Scientist: The target is a DUF4468 domain-containing protein from Flavobacteriaceae, possibly just one domain of it. Its site combines hydrophobic strand residues, exposed tyrosines and a patch rich in lysine and arginine.

The target sequence is: MKKIPLLLLLISSSLFSQKYLDSLYNFKLIEKQITWQKVFTNIDSSKINSHLATTEFSSTLKKLKTSFTGRTVNTQKRVVKNHPYFATFGFDGFCKIEIKSNKFRVTLKDIYFRGPTIQVYGVQNKQDYPLQNNVIKKNQIKNSKRNNRLLKKLDSIINSKFTIKEEKKDDW

The starting design, a helical minibinder of 74 residues, is: DEEIEKKAEEAHKLALRVLRLILSGNKEYIKNFKELKEMYDELDDELDGDDDYGNEKLNEIQMIMHIIENQMKA

Structure prediction before any mutation:
């Protein structure tokens, strides 16, 4: 019986949240780069083209036979209210959308937050912050409380850009 | 909490010193910049999301570090 408490202690320590992760929400590392990727299922393929055409975020993507590709429009809206600083700006990323009959896969990589040019001590500074440099350490996602909150909010925003909502307004 | 905020103030002073060094062309900034990055990582790990003062200091440090990095590229 004395060895059971020790074993439970070892199991407990392994169940604590990990500081460095290979994935978090819909973010993962692909070729060592933080990438947002999600498959959207149970979607009529005819509605995909309509949704993407009416969404400003995806309006710059080039349409191909079964995909869309290109850099998105910058959202120009803060992801967080106050911190971290780089996420008080809007973001854009390189997007690829792969379409099949009843599903599509969104891949968003090379995500940048774009702030205004500022002048500090007589030096102009262009404020382009790559998500990669701010949340990846040791080739893994650094799961600090601040990064977890940021990535949760960013995940929700990106997801909302590609979620197609089915409302039957003429179902009256 | 008070100890963490004192660390943030020390890191902020170091960030300003590193900035002054690099803008004046003093290559001694390199060692101080490495120290600053380590202090930032520790503070990012330790700071509570509810500590408005500490988080504002980290924001200022992050902005200063970004300026330093861009100067290194120029």
């Amino acid at each position: 019986m004395k060895k059971i408490p020790l074993l439970l202690l070892l199991i407990s320590s392994s169940l604590f949240s990990q500081k460095y992760l290979d994935s978090l929400y819909n973010f993962k590392l692909i070729e060592k780069q933080i990438t947002w990727q999600k498959v959207f299922t149970n979607i009529d393929s005819s509605k995909i083209n309509s949704h993407l055409a009416t969404t400003e975020f995806s309006s710059t993507l080039k349409k191909l036979k079964t995909s869309f590709t290109g850099r998105t429009v910058n959202t120009q809206k803060r992801v967080v209210k106050n911190h971290p600083y780089f996420a008080t700006f809007g973001f854009d990323g390189f997007c690829k959308i792969e379409i099949k009959s009843n599903k599509f896969r969104v891949t968003l990589k090379d995500i940048y937050f774009r702030g205004p040019t500022i002048q500090v001590y007589g030096v102009q500074n262009k404020q382009d912050y790559p998500l990669q440099n701010n949340v990846i350490k040791k080739n893994q996602i650094k799961n600090s409380k601040r990064n977890n909150r940021l990535l949760k909010k960013l995940d929700s925003i990106i997801n909302s850009k590609f979620t197609i909502k089915e409302e039957k307004k003429d179902d009256w | 909490d008070e100890e963490i905020e004192k660390k943030a103030e020390e890191a902020h002073k170091l960030a300003l010193r590193v900035l002054r060094l690099i803008l004046s062309g003093n290559k001694e900034y390199i060692k101080n910049f490495k120290e600053l990055k380590e202090m930032y990582d520790e503070l990012d790990d330790e700071l509570d999301g509810d500590d408005d003062y500490g988080n504002e200091k980290l924001n200022e440090i992050q902005m200063i570090m970004h300026i330093i990095e861009n100067q290194m590229k120029a």

Colleague: All structures here, and all verdicts on whether binding rises, falls or holds, are computed rather than measured. Each design is compared with the template, the best design so far.

Scientist: What do L16F, M63R and I67D do to the binder?

Colleague: L16 in binder helix 1 rests on target Y121. In helix 3, M63 meets target Y85 and I118, and I67 meets V120 and N125. Predicted binding is greatly reduced, and no reliable pose emerges. Placing two charges against largely hydrophobic surface is a plausible cause, though no substitution is isolated.

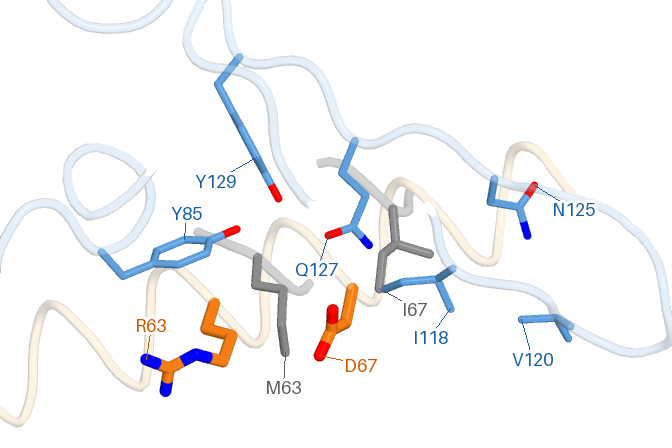
M63R and I67D near target Y85, I118, V120 and N125, with old side chains gray, new ones orange and target residues blue. The close-ups each come from a single predicted structure, whose polar contacts are dashed; the description keeps to bonds found in a majority of the models.

Scientist: What about D44H with N59W?

Colleague: D44 in helix 2 forms salt bridges with target K142 and R146. N59 in helix 3 lies against target H83 and Y85 and hydrogen-bonds to the backbone of N82 and Y85. This design comes out far behind in the prediction, again without a dependable pose. Lost charge pairing, tryptophan's bulk or both could be responsible.

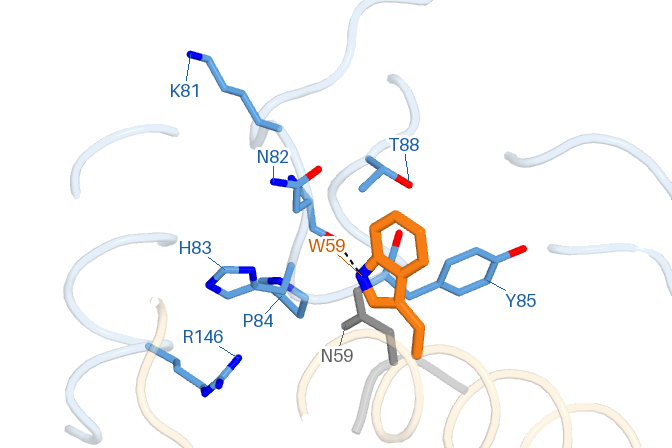
N59W beside target N82, H83, P84 and Y85.

Scientist: And N59D alone, replacing that same asparagine?

Colleague: Predicted binding is improved, and this becomes the template. D59 keeps the Y85 backbone bond, nestles against target H83, P84 and Y85, hydrogen-bonds to H83 and forms a salt bridge with R146. Binder Q62 also gains a bond to R146. Aspartate probably suits the spot by adding a complementary charge without adding bulk.

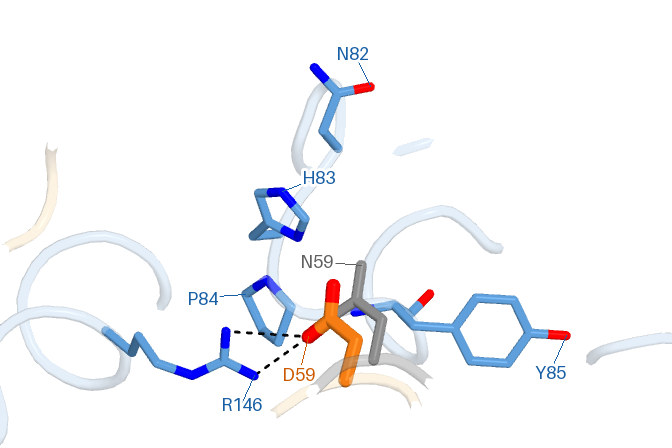
N59D among target H83, P84, Y85 and R146.

Scientist: How do D45Y, D59Q and I67L fare?

Colleague: D45 in helix 2 pairs with target K142, D59 with R146, and I67 contacts V120 and N125. The design scores far below the template. Y45 lies against target K19, N143 and S144, and L67 adds V123, but Q59 retains only packing on Y85. Losing both salt bridges may contribute.

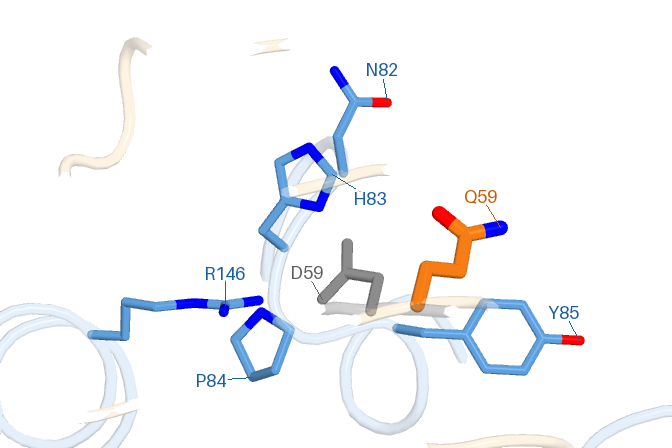
D59Q with target H83, Y85 and R146.

Scientist: What happens with L19I, Q62G and M63I?

Colleague: L19 in helix 1 touches target Y121. In helix 3, Q62 sits against target F86 and hydrogen-bonds to N134 and R146, while M63 touches Y85. The combination is predicted to destabilize the complex. Both isoleucines keep those partners, but G62 makes no lasting contact. Glycine, which also tends to weaken helices, is the likeliest cause, though not a proven one.

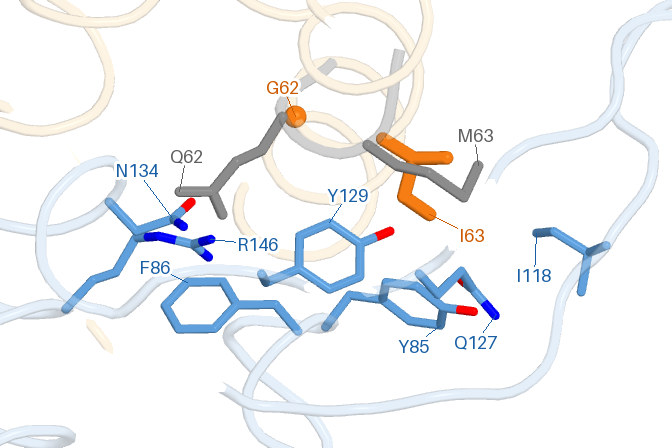
M63I and Q62G near target Y85, F86, N134 and R146.

Scientist: And L19I by itself, at that Y121 contact?

Colleague: Predicted binding is essentially unchanged, so the template keeps leucine. I19 only grazes target Y121, and gains and losses elsewhere appear to cancel. That points to the other two substitutions for the previous decline.

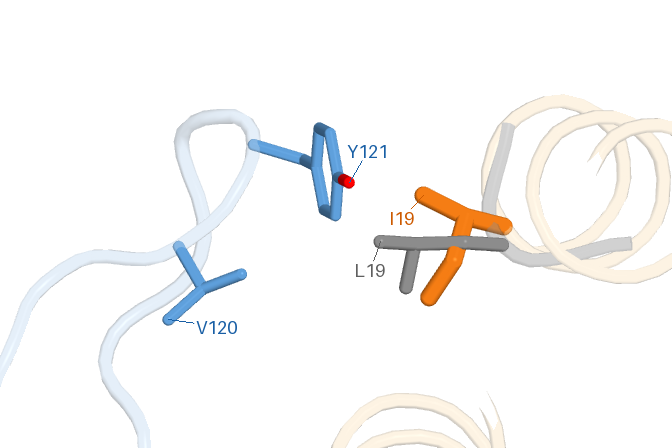
L19I beside target V120 and Y121.

Scientist: What does D44Q do?

Colleague: In this template, D44 pairs with target K142 and R146 and hydrogen-bonds to S144. Predicted binding is reduced. Q44 merely brushes N134, K142, S144 and N147, suggesting that a neutral amide cannot replace the negative charge at this basic patch.

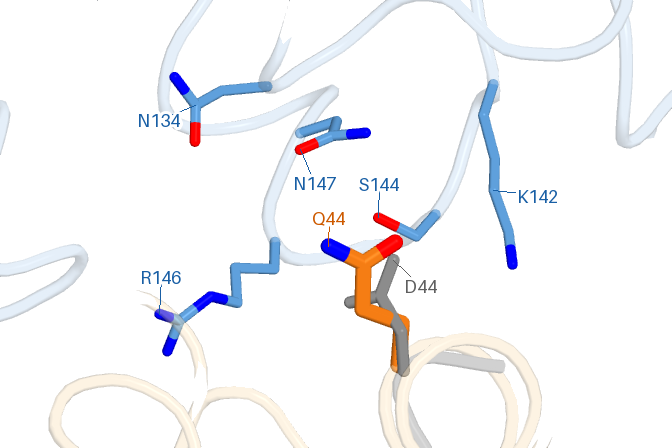
D44Q facing target K142, S144 and R146.

Scientist: Suppose M63I comes with H66I and N70S?

Colleague: Along helix 3, M63 touches target Y85, H66 lies on Y129 and bonds to the D128 backbone, and N70 skims N125 and K126. The design comes out far behind in the prediction. I63 adds target I118 and S70 barely reaches N125, while I66 keeps Y129 but loses the backbone bond. That loss may matter, as may weakened contacts at binder D59 and Q62.

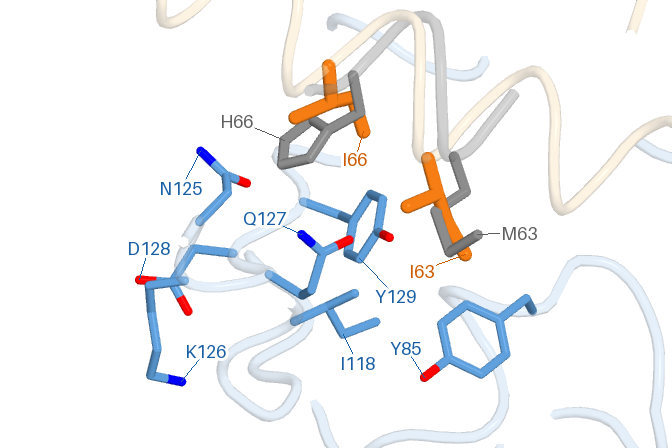
H66I and M63I with target Y85, I118, D128 and Y129.

Scientist: How about L23I and N70H?

Colleague: L23 in helix 1 rests on target V123, and N70 has only those glancing contacts. The pair scores below the template. I23 still meets V123, and H70 settles against target K126, so the contacts do not explain the decline.

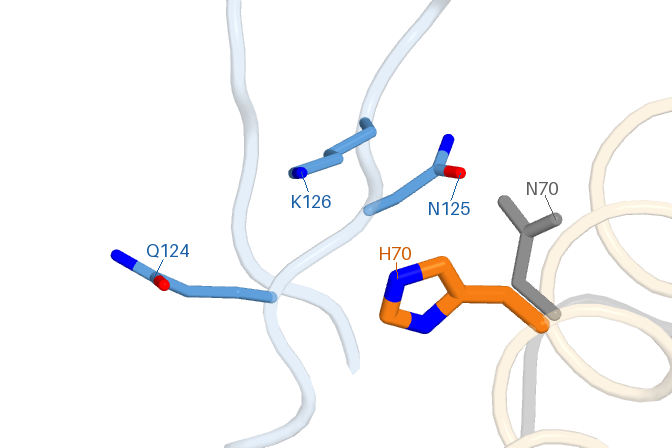
N70H near target Q124, N125 and K126.

Scientist: What follows from D41N?

Colleague: D41 in helix 2 forms salt bridges with target K137 and K142. The substitution is predicted to destabilize the complex. N41 still touches K137 and hydrogen-bonds to K142, but both salt bridges disappear. Since the shape hardly changes, charge is probably what counts.

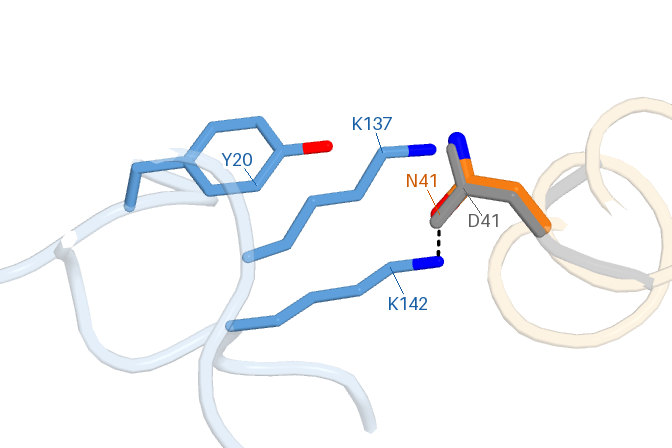
D41N beside target K137 and K142.

Scientist: And L16V, L23K and I67V together?

Colleague: L16 now only grazes target Y121, L23 contacts V123, and I67 contacts V120 and N125. This design comes out ahead in the prediction, and all three substitutions join D59 in the template. V16 packs against Y121, V67 adds V123, and K23 keeps V123 while bonding to the Y121 backbone. The smaller valines may let the helices seat more closely, and lysine offers a hydrocarbon stem with a polar tip, but the credit cannot be divided.

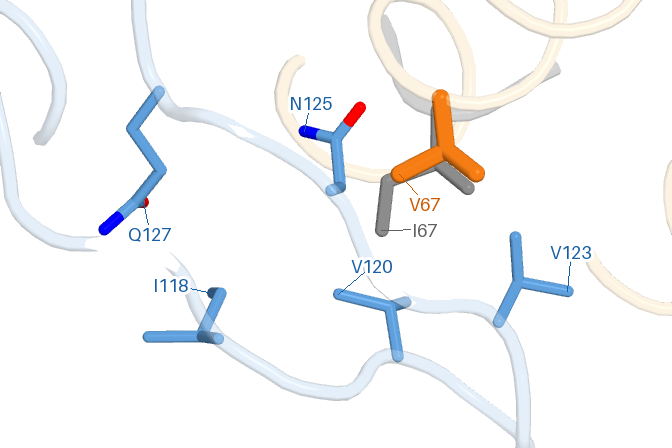
I67V against target V120, V123 and N125.

Scientist: What about I64V with N70S?

Colleague: In the new template, I64 in helix 3 touches target Y121, and N70 hydrogen-bonds to N125. Predicted binding is reduced. Both replacements keep those contacts, yet binder N55 and Q62 each lose a bond to target R146. The shorter side chains might shift the helix, though that is uncertain.

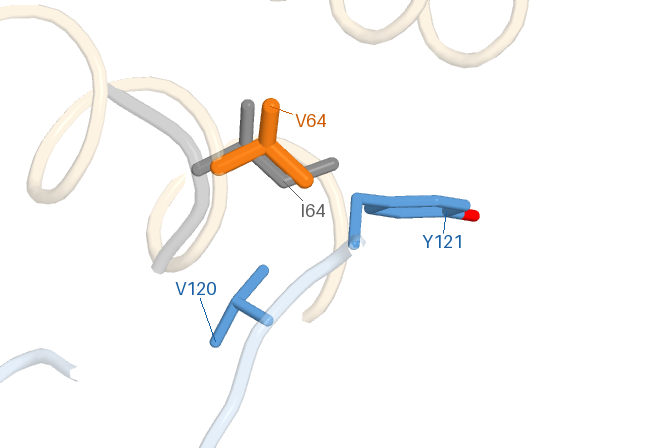
I64V next to target V120 and Y121.

Scientist: How does Y40M fare?

Colleague: Y40 in helix 2 makes only marginal contact with target R146. The design scores below the template. M40 finds no steady partner, and binder Q62 loses target F86 and N134. Perhaps the tyrosine helps position the neighboring interface.

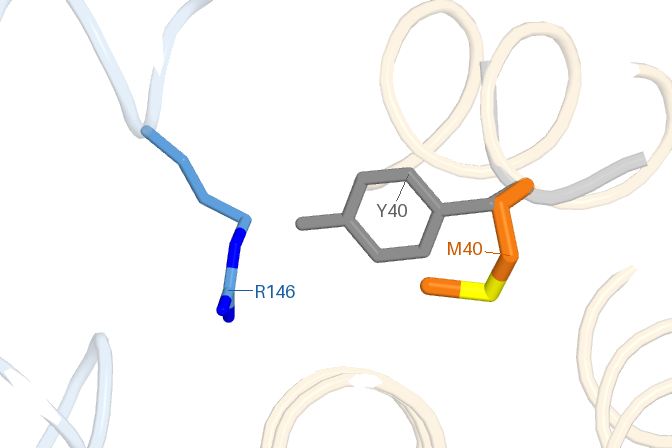
Y40M near target R146.

Scientist: And E56M?

Colleague: E56 in helix 3 just brushes target H83. Predicted binding is about the same, and the template stays. M56 touches H83 just as lightly, so this position seems peripheral.

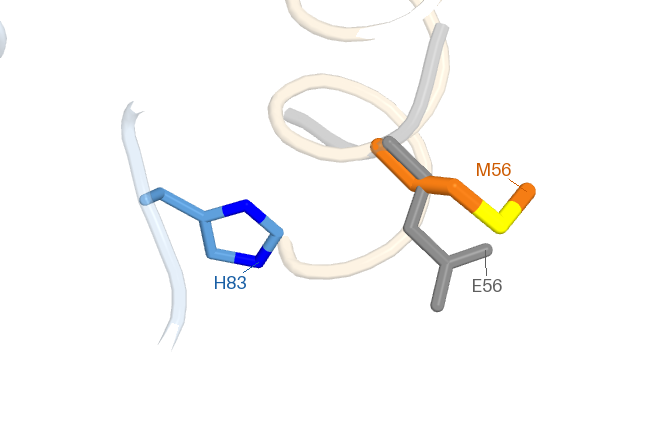
E56M beside target H83.

Scientist: What do D45A and H66N do?

Colleague: D45 forms salt bridges with target K19 and K142. H66 lies on target Y129 and bonds to N125 and the D128 backbone. The pair is predicted to stabilize the complex, and both enter the template. N66 keeps Y129 and the backbone bond that isoleucine could not make, while A45 scarcely reaches S144. Binder D41 and D44 each lose an interaction with K142, but binder E38 and D48 gain salt bridges to target K137 and K145, and Y40 bonds to R146. This rearrangement may outweigh the losses, although neither substitution is tested alone.

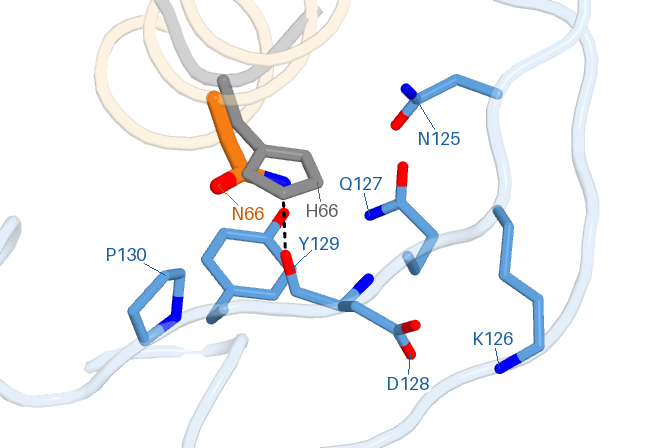
H66N with target N125, D128 and Y129.

Scientist: What about K13A?

Colleague: K13 in helix 1 has no persistent target contact. The design comes out level in the prediction, so lysine stays. A13 has no steady partner either, which probably explains the indifference, even though binder Y40 loses its bond to target R146.

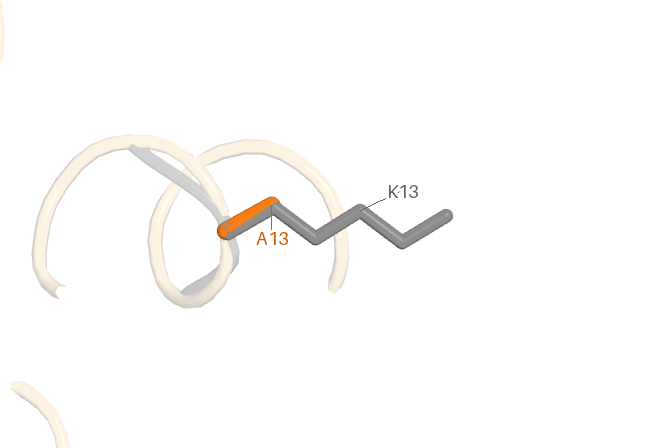
K13A, with no target residue close enough to be drawn.

Scientist: Which design is best overall?

Colleague: The one carrying L16V, L23K, D45A, D59 from N59D, H66N and I67V. It comes out far ahead of the start in the prediction, with a confidently modelled interface.

Its sequence is: DEEIEKKAEEAHKLAVRVLRLIKSGNKEYIKNFKELKEMYDELDAELDGDDDYGNEKLDEIQMIMNVIENQMKA

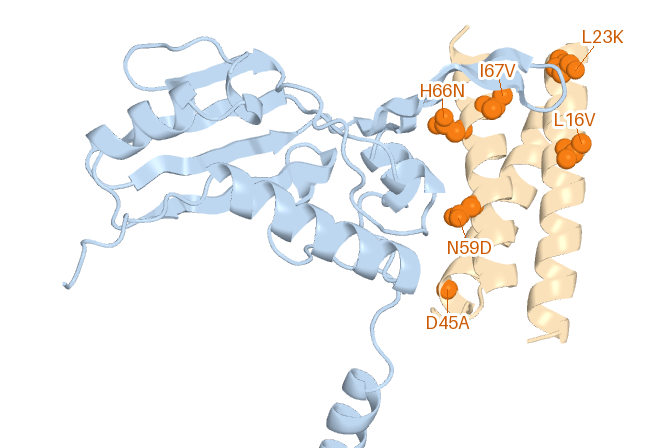
The whole final complex, with the target pale blue, the binder pale orange and side chains that differ from the start as orange spheres.

Scientist: So what does this target want from a binder?

Colleague: The predictions favor well-placed negative charge: binder D41 facing target K137 and K142, D44 facing R146, and a compact D59 reaching R146 from beside H83 and Y85. Not every acid is needed, since the best design has alanine at 45.

They also favor hydrophobic side chains at binder 16, 19, 63, 64 and 67 over target V120, Y121 and V123, with valine sufficient at 16 and 67 when K23 lies alongside. Polar side chains suit two further positions: Q62 bonds to target N134 and R146, and N66 to the D128 backbone. Binder Y40 and N70 are worth keeping.

They argue against neutralizing binder 41 or 44. With less certainty, because those substitutions come in groups, they also disfavor larger side chains at 59, glycine at 62, isoleucine at 66, and charges at 63 and 67.